User: The target is a DUF2314 domain-containing protein from Flavobacteriaceae.

Target sequence: MKSKILFVFITFCLISCKNSDKLERENQPDIYHVEDNDKEMAQAIKEANETLSDFNLALGNPKIEVKSLKVKFESANGNEHIWLSNVTYKNGKYSGVLDNEPEYITEHKIGDKIAVDSKNISDWMYLEDGKLFGGYTIKVLRNRMSLPERKQFDSESGMQID

Starting binder: DDDDDPLARFRRMFIRFAALLMNLLLRRRRRRGGDGAADIDDLIREFQQMLRLNYREDDDDDDDDRERAQSFFARFLSLFDRFAERVLPEEEE

Modelled complex:
């Protein structure tokens, strides 16, 4: 049921190495810009890391109650990004609490306090008076929703996203 | 005054947003059908569990509302990432 090859343009296998299952399928046009989507997330992750000082100020402000740090975890089963709660920043180092059951990582559980490797920070956010600060990857994902879905997102979440 | 607690207000708003994402999951599940729906079904169950756990916490001790709300938001944001990864590829009109 390969379905419609319509005009799917999948160019070469990237690096042949040990991905023998990643079979290259020639003549696969009409692939939407998956790499562009990755590039948008990479740019968002870069901007998040370049602006971490704003998050650090929010961590020191007790009036800001919603604060979170997104961290990448790598495993042989796959990579995943998980937002941490109760984030602290001390002596130049972050830690936070894992509040989601990981899908691929087996060494951590809900409730664990995680020492954050700074190279694995992929986003941050805080809310102040309903306004979202940071959340660079959140904004990328929101923009991938259809226009009606984005309007519902903004209306139901109550977040002011510029 | 508890009604003006911004954290409680945000938590209530995000509960409604979780329901919106559930509706989006159900619509996308219908488009995929068959084999493509299993990942969506797993994600629906995770959102349902988050909503049930948050509902019970509303009956609990008020002293921990701050930590529970922060935990709720972190959990919600992680589920939103999973939603986007599995359900929300960029679509053309």
């Amino acid at each position: 049921m390969k379905s419609k090859i319509l005009f799917v343009f999948i160019t070469f296998c990237l690096i042949s190495c040990k991905n023998s299952d990643k079979l290259e399928r020639e003549n696969q046009p009409d692939i939407y810009h998956v790499e562009d989507n990755d590039k948008e997330m990479a740019q968002a992750i870069k901007e998040a890391n370049e602006t971490l000082s704003d998050f650090n100020l929010a961590l020191g402000n007790p009036k800001i109650e919603v604060k979170s740090l997104k961290v990448k975890f790598e495993s042989a089963n796959g990579n995943e990004h998980i937002w941490l709660s109760n984030v602290t920043y001390k002596n130049g180092k972050y830690s936070g609490v894992l509040d989601n059951e990981p899908e691929y990582i087996t060494e951590h559980k809900i409730g664990d306090k995680i020492a954050v490797d700074s190279k694995n920070i992929s986003d941050w956010m805080y809310l102040e008076d309903g306004k979202l600060f940071g959340g660079y990857t959140i904004k990328v994902l929101r923009n991938r929703m259809s226009l009606p879905e984005r309007k519902q997102f903004d209306s139901e979440s109550g977040m002011q996203i510029d | 005054d508890d009604d003006d607690d911004p954290l409680a207000r945000f938590r209530r708003m995000f509960i409604r947003f979780a329901a919106l994402l559930m509706n989006l999951l159900l619509r996308r599940r219908r488009r995929r059908g068959g084999d493509g729906a299993a990942d969506i079904d797993d994600l629906i169950r995770e959102f349902q569990q988050m909503l049930r756990l948050n509902y019970r916490e509303d009956d609990d001790d008020d002293d921990d509302d701050r930590e529970r709300a922060q935990s709720f938001f972190a959990r919600f944001l992680s589920l939103f990432d999973r939603f986007a990864e599995r359900v929300l590829p960029e679509e053309e009109e």

All structures and outcomes here come from computation, not from measurement. What does the first step, binder swap L20F, do?

Advisor: L20F ranks better and gives us the template, the design on which further swaps are made. On the binder's first helix, leucine meets only target Q152, whereas phenylalanine also reaches M145 and F153 as the pose shifts. The larger ring probably fills this hydrophobic patch more fully.

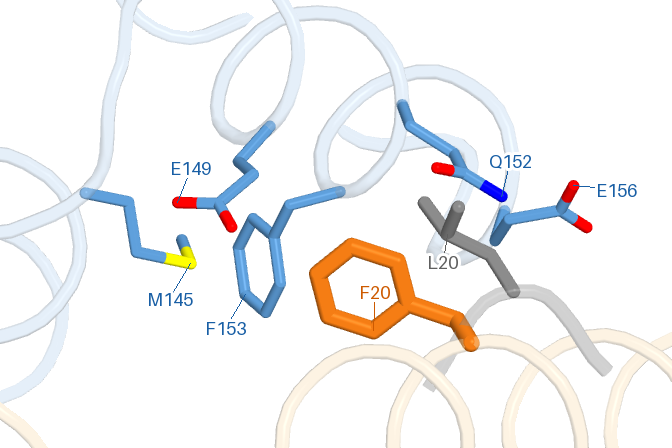
L20F, with the old side chain gray, the new one orange, and target M145, E149, Q152, F153 and E156 blue. In every panel, a dashed line is a polar contact in that particular model; a bond that most other predictions lack is treated as absent in the text.

User: What about S71A with E90D?

Advisor: The pair ranks about level, so the template stays. Alanine at binder 71, in the third helix, rests against target D99 as serine does. Shortening the loop's E90 removes only glancing contacts with target E40 and R144.

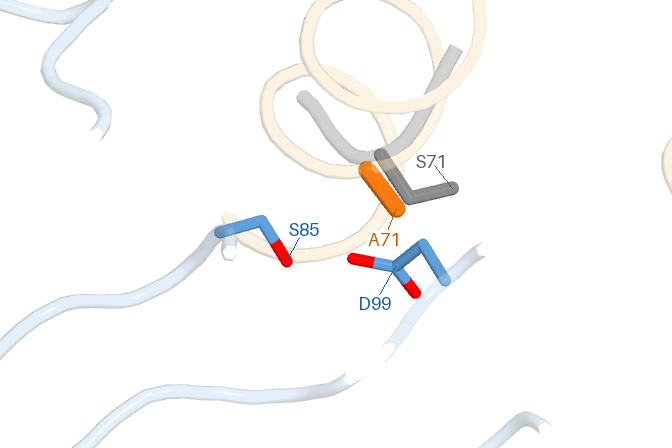
S71A beside target S85 and D99.

User: And N54T with F73G?

Advisor: That is a large predicted loss. Threonine in the second helix gives up target N100, while glycine in the third abandons target V66, M125, L127 and M159, and the binder moves. Uncovering that hydrophobic surface and loosening the helix are plausible costs, though neither swap is tested alone.

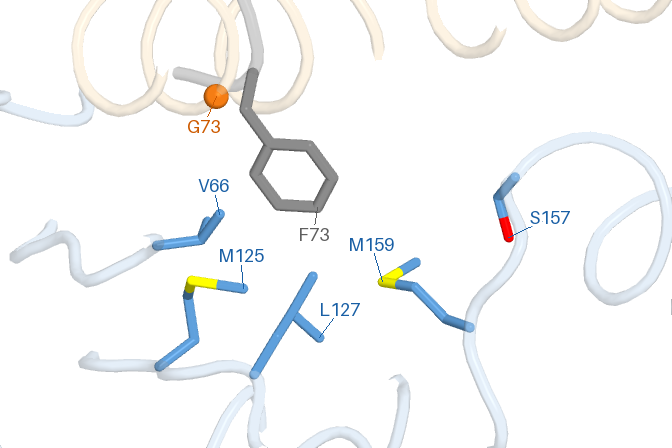
F73G with target V66, M125, L127 and M159.

User: How do L43Y and E90V fare?

Advisor: They rank worse. Binder 43, in the second helix, has no lasting target contact as either residue, and position 90 stays peripheral, grazing target D38 and R144 in place of E40 and R144. The pose changes, but these contacts offer no clear cause.

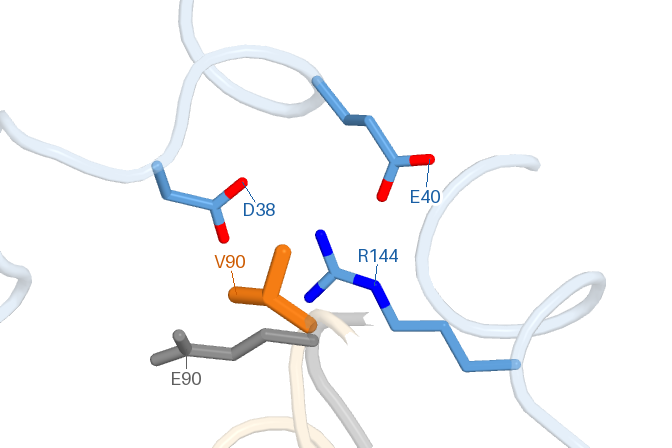
E90V near target D38, E40 and R144, with the old binder overlaid on the new pose.

User: What happens with F20Y?

Advisor: The design is less likely to bind, by the model. Tyrosine keeps target Q152 but loses M145 and F153, and in the altered pose binder R27 and R28 lose their salt bridges to target E149. The added hydroxyl may fit poorly against the nonpolar patch.

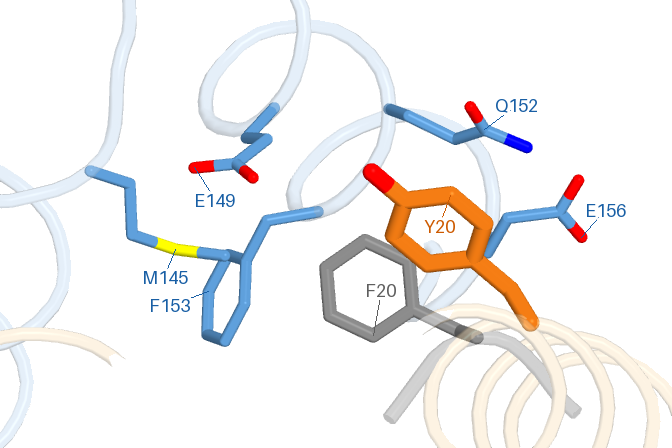
F20Y with target M145, E149, Q152 and F153.

User: What about Q70E with F73Y?

Advisor: This step is a predicted gain, and both swaps join L20F in the template. In the third helix, Q70 hydrogen-bonds to the backbone of target E65. E70 instead forms a salt bridge with target K67, bonds to the backbones of K67 and N86, and lies against V66 and S85.

Binder Y73 keeps target V66, L127 and M159, loses M125, and adds a hydrogen bond to the backbone of S157. Both the new charge and the new hydroxyl appear to find partners, so their contributions cannot be separated.

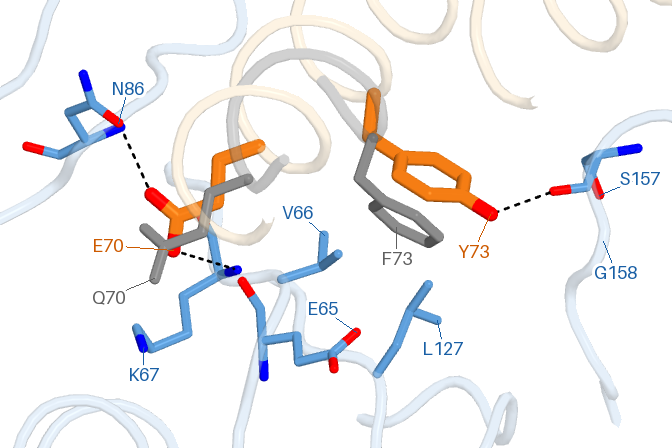
Q70E and F73Y with target V66, K67, N86, L127 and S157.

User: What does N23Q do?

Advisor: It is computed to be unfavorable. Asparagine in the first helix has no stable target partner, and glutamine just brushes target Q152. Elsewhere, binder N54 loses its hydrogen bond to target N100, but the local contacts do not explain the result.

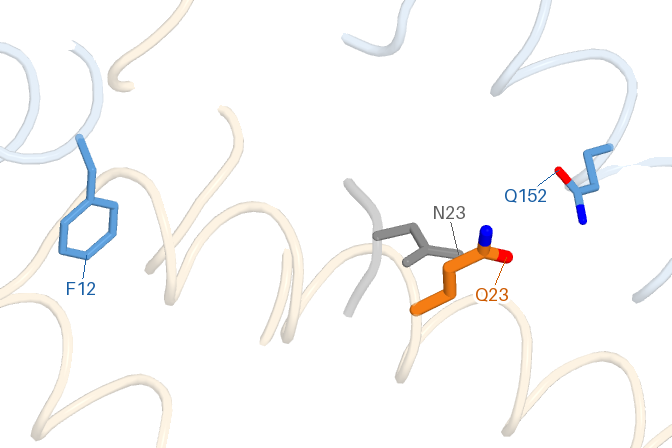
N23Q near target F12 and Q152.

User: And F20L with R75K?

Advisor: Together they rank worse than the template. Leucine at binder 20 touches target Q152, F153 and E156 but misses M145. Lysine in the third helix stays against target D99, without the backbone hydrogen bond to N100. The result fits the earlier preference for F20, though R75K may contribute.

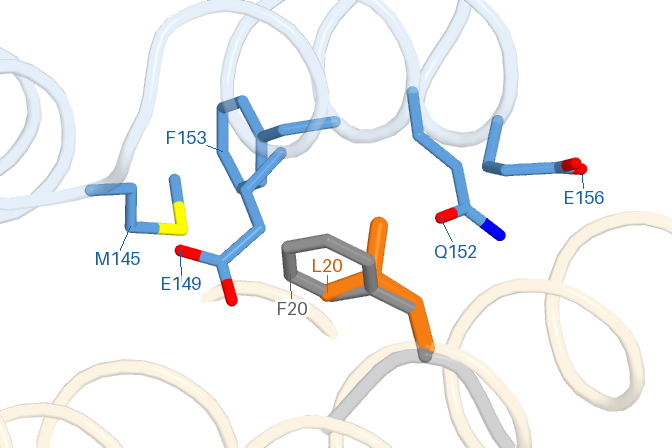
F20L with target M145, Q152, F153 and E156.

User: How about P6R with L88I?

Advisor: The combination brings a predicted loss. In the first helix, R6 makes a salt bridge to target E65, where proline has no regular contact. In the loop after the third helix, I88 retains target R144 and M145 but lets go of L141.

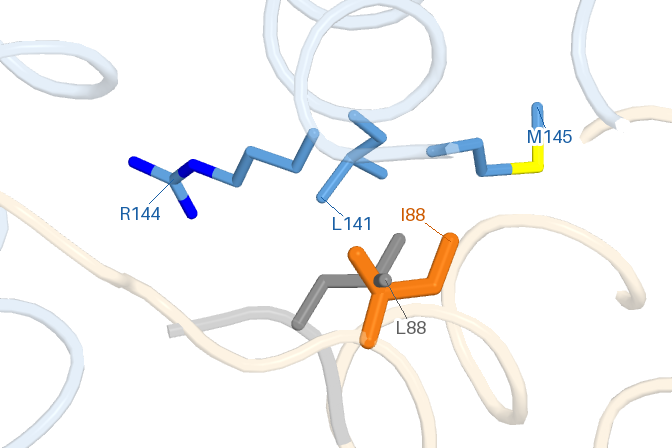
L88I beside target L141, R144 and M145.

User: And L88I by itself?

Advisor: It also ranks worse. Contact with target L141 again disappears while R144 and M145 remain, so this swap is costly even without P6R. Isoleucine branches closer to the backbone and presumably cannot match leucine's reach across the patch.

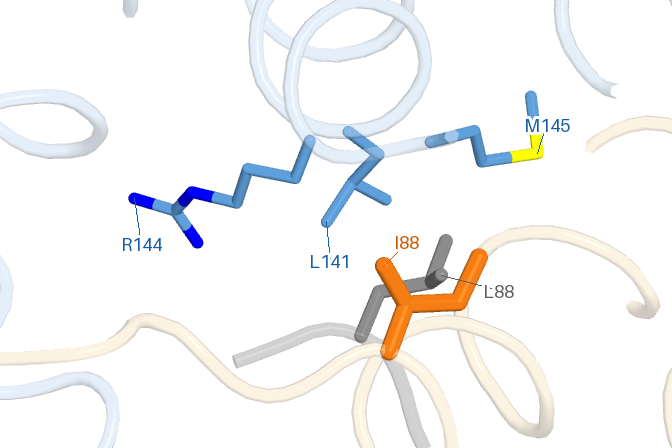
L88I alone, with target L141, R144 and M145.

User: What comes of A8R with Y55N?

Advisor: By the model, this design is far less likely to bind. Binder 8, in the first helix, loses a faint contact with target K2, and the loop's position 55 loses its hold on target L6. The pose also changes, taking binder F20 and L24 off target M145. Removing the aromatic ring could be responsible, but A8R cannot be excluded.

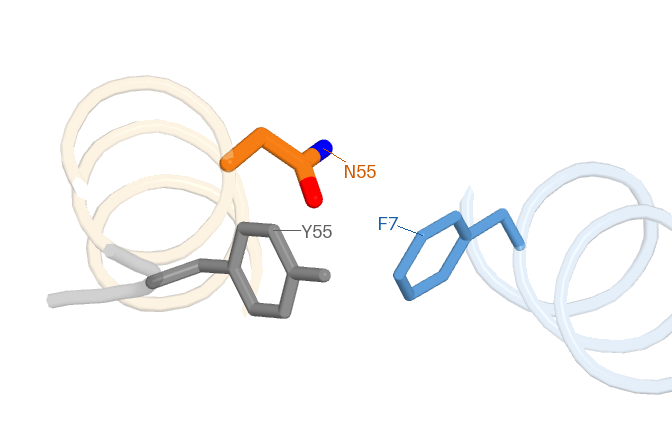
Y55N near target F7, with the old binder overlaid on the new pose.

User: What about L26F with L77V?

Advisor: The pair is computed to be unfavorable. Binder 26, in the first helix, stays clear of steady contact either way. In the third helix, V77 keeps target W83 and I138 but loses M125. Valine's shorter reach and weaker helix preference may matter, although this step does not isolate it.

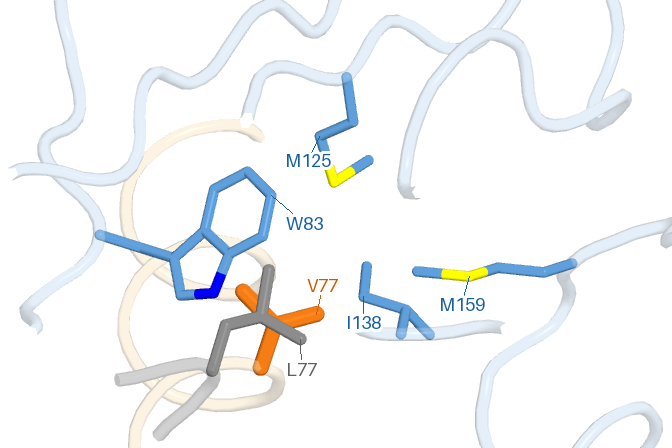
L77V with target W83, M125, I138 and M159.

User: How does S78A do?

Advisor: S78A ranks worse. The third helix's serine hydrogen-bonds to target N100 and the backbone of target W83. Alanine still touches N100 but makes neither bond, and the binder shifts, suggesting that the hydroxyl helps position this helix.

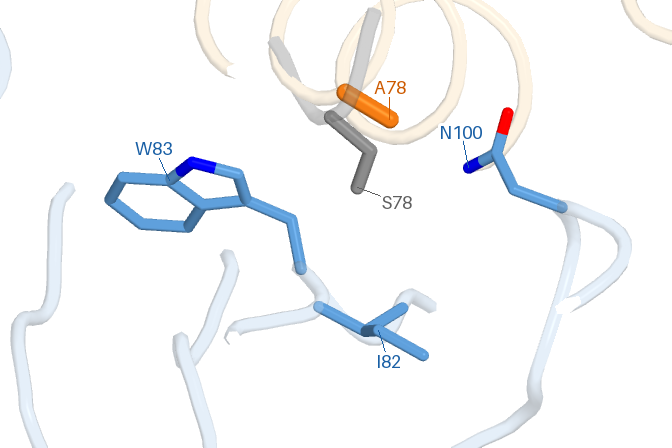
S78A beside target I82, W83 and N100.

User: And R12K?

Advisor: The ranking is essentially unchanged, and the template keeps R12. In the first helix, arginine has no persistent target contact and lysine only skims target K2. The swap preserves the charge at an apparently peripheral site.

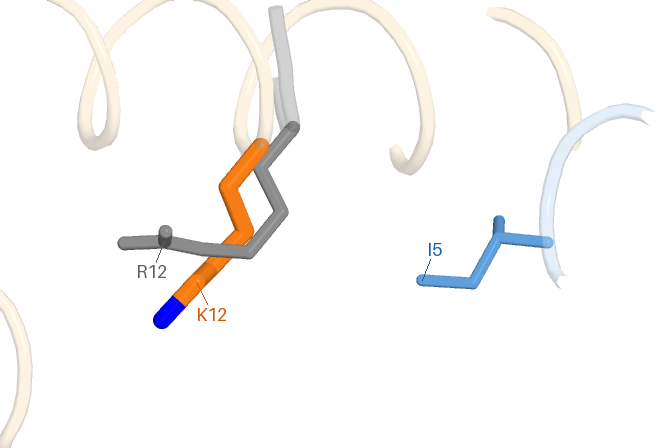
R12K near target I5.

User: What does L24K do?

Advisor: It causes a large predicted loss. This first-helix position trades nonpolar contact with target M145 for a salt bridge to E149. As the pose moves, binder R27 and R28 lose their own bridges to E149, and binder F20 leaves target F153. The new charge pair seems to displace more than it supplies.

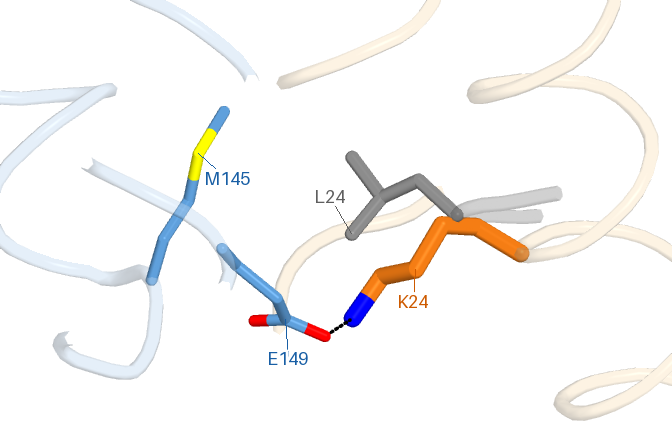
L24K with target M145 and E149.

User: How about F20M with R86M?

Advisor: They rank far worse. Binder M20 keeps target Q152 and F153 but loses M145, while position 86, in the third helix, exchanges contact with target Y32 for a light touch on I31. The binder resettles, and its R16 loses the salt bridge to target E156. Flexible methionine may substitute poorly for the ring, but either swap could contribute.

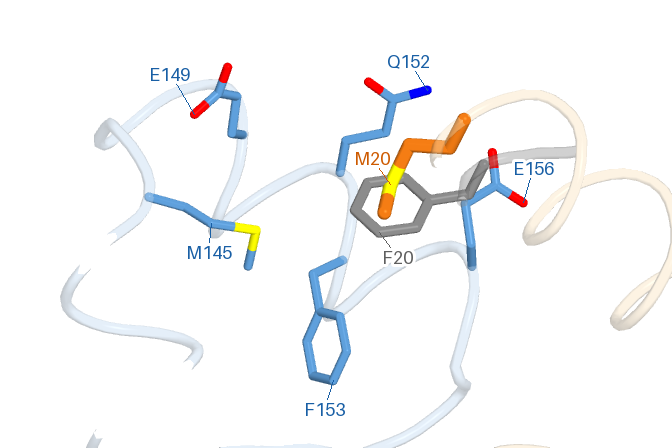
F20M with target M145, Q152, F153 and E156.

User: And I15F with N23M?

Advisor: The prediction is about even, so neither first-helix swap is kept. Binder F15 leans on target I10, replacing weak contacts with I5 and L6, while position 23 still lacks a steady partner. The added aromatic contact comes with no clear net benefit.

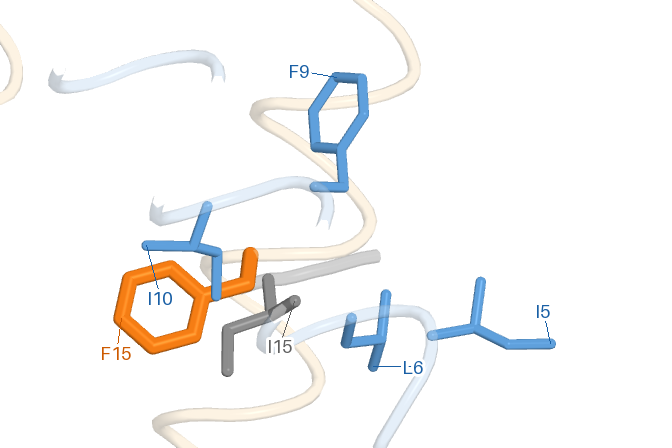
I15F with target I5, L6, F9 and I10.

User: Which design is best overall?

Advisor: The template carrying L20F, Q70E and F73Y. It ranks far better than the start, and its interface is predicted with confidence.

Final binder: DDDDDPLARFRRMFIRFAAFLMNLLLRRRRRRGGDGAADIDDLIREFQQMLRLNYREDDDDDDDDRERAESFYARFLSLFDRFAERVLPEEEE

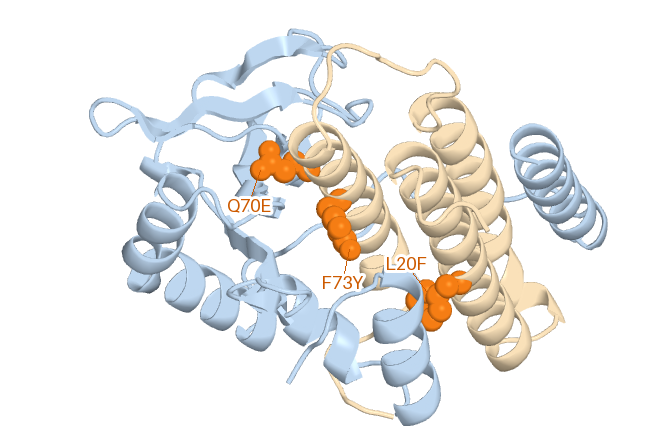
The final complex, with the target pale blue, the binder pale orange, and the L20F, Q70E and F73Y side chains as orange spheres.

User: What does this target want from a binder?

Advisor: The predictions favor well-fitted hydrophobic side chains around target L141, M145 and F153. Single swaps support phenylalanine at binder 20 and leucine at 24 and 88, with the untested F80 sharing that surface. Binder Y73 and L77 cover another patch, around target V66, W83, M125 and L127, though their support comes from paired swaps.

They also favor polar groups with specific partners: binder S78 bonding to target W83 and N100, and binder E70 and Y73, as a pair, engaging target K67 and the S157 backbone. The modelled interface further holds salt bridges from binder R16 to target E156, R27 and R28 to E149, D81 to K70, and R82 to E103, none tested directly.

The predictions argue against a hydroxyl on the ring at binder 20, lysine at 24, isoleucine at 88 and removing the hydroxyl at 78. Less certainly, they disfavor smaller side chains at 55, 73 and 77. A new salt bridge is no assurance of a predicted gain when hydrophobic contact is lost along with it.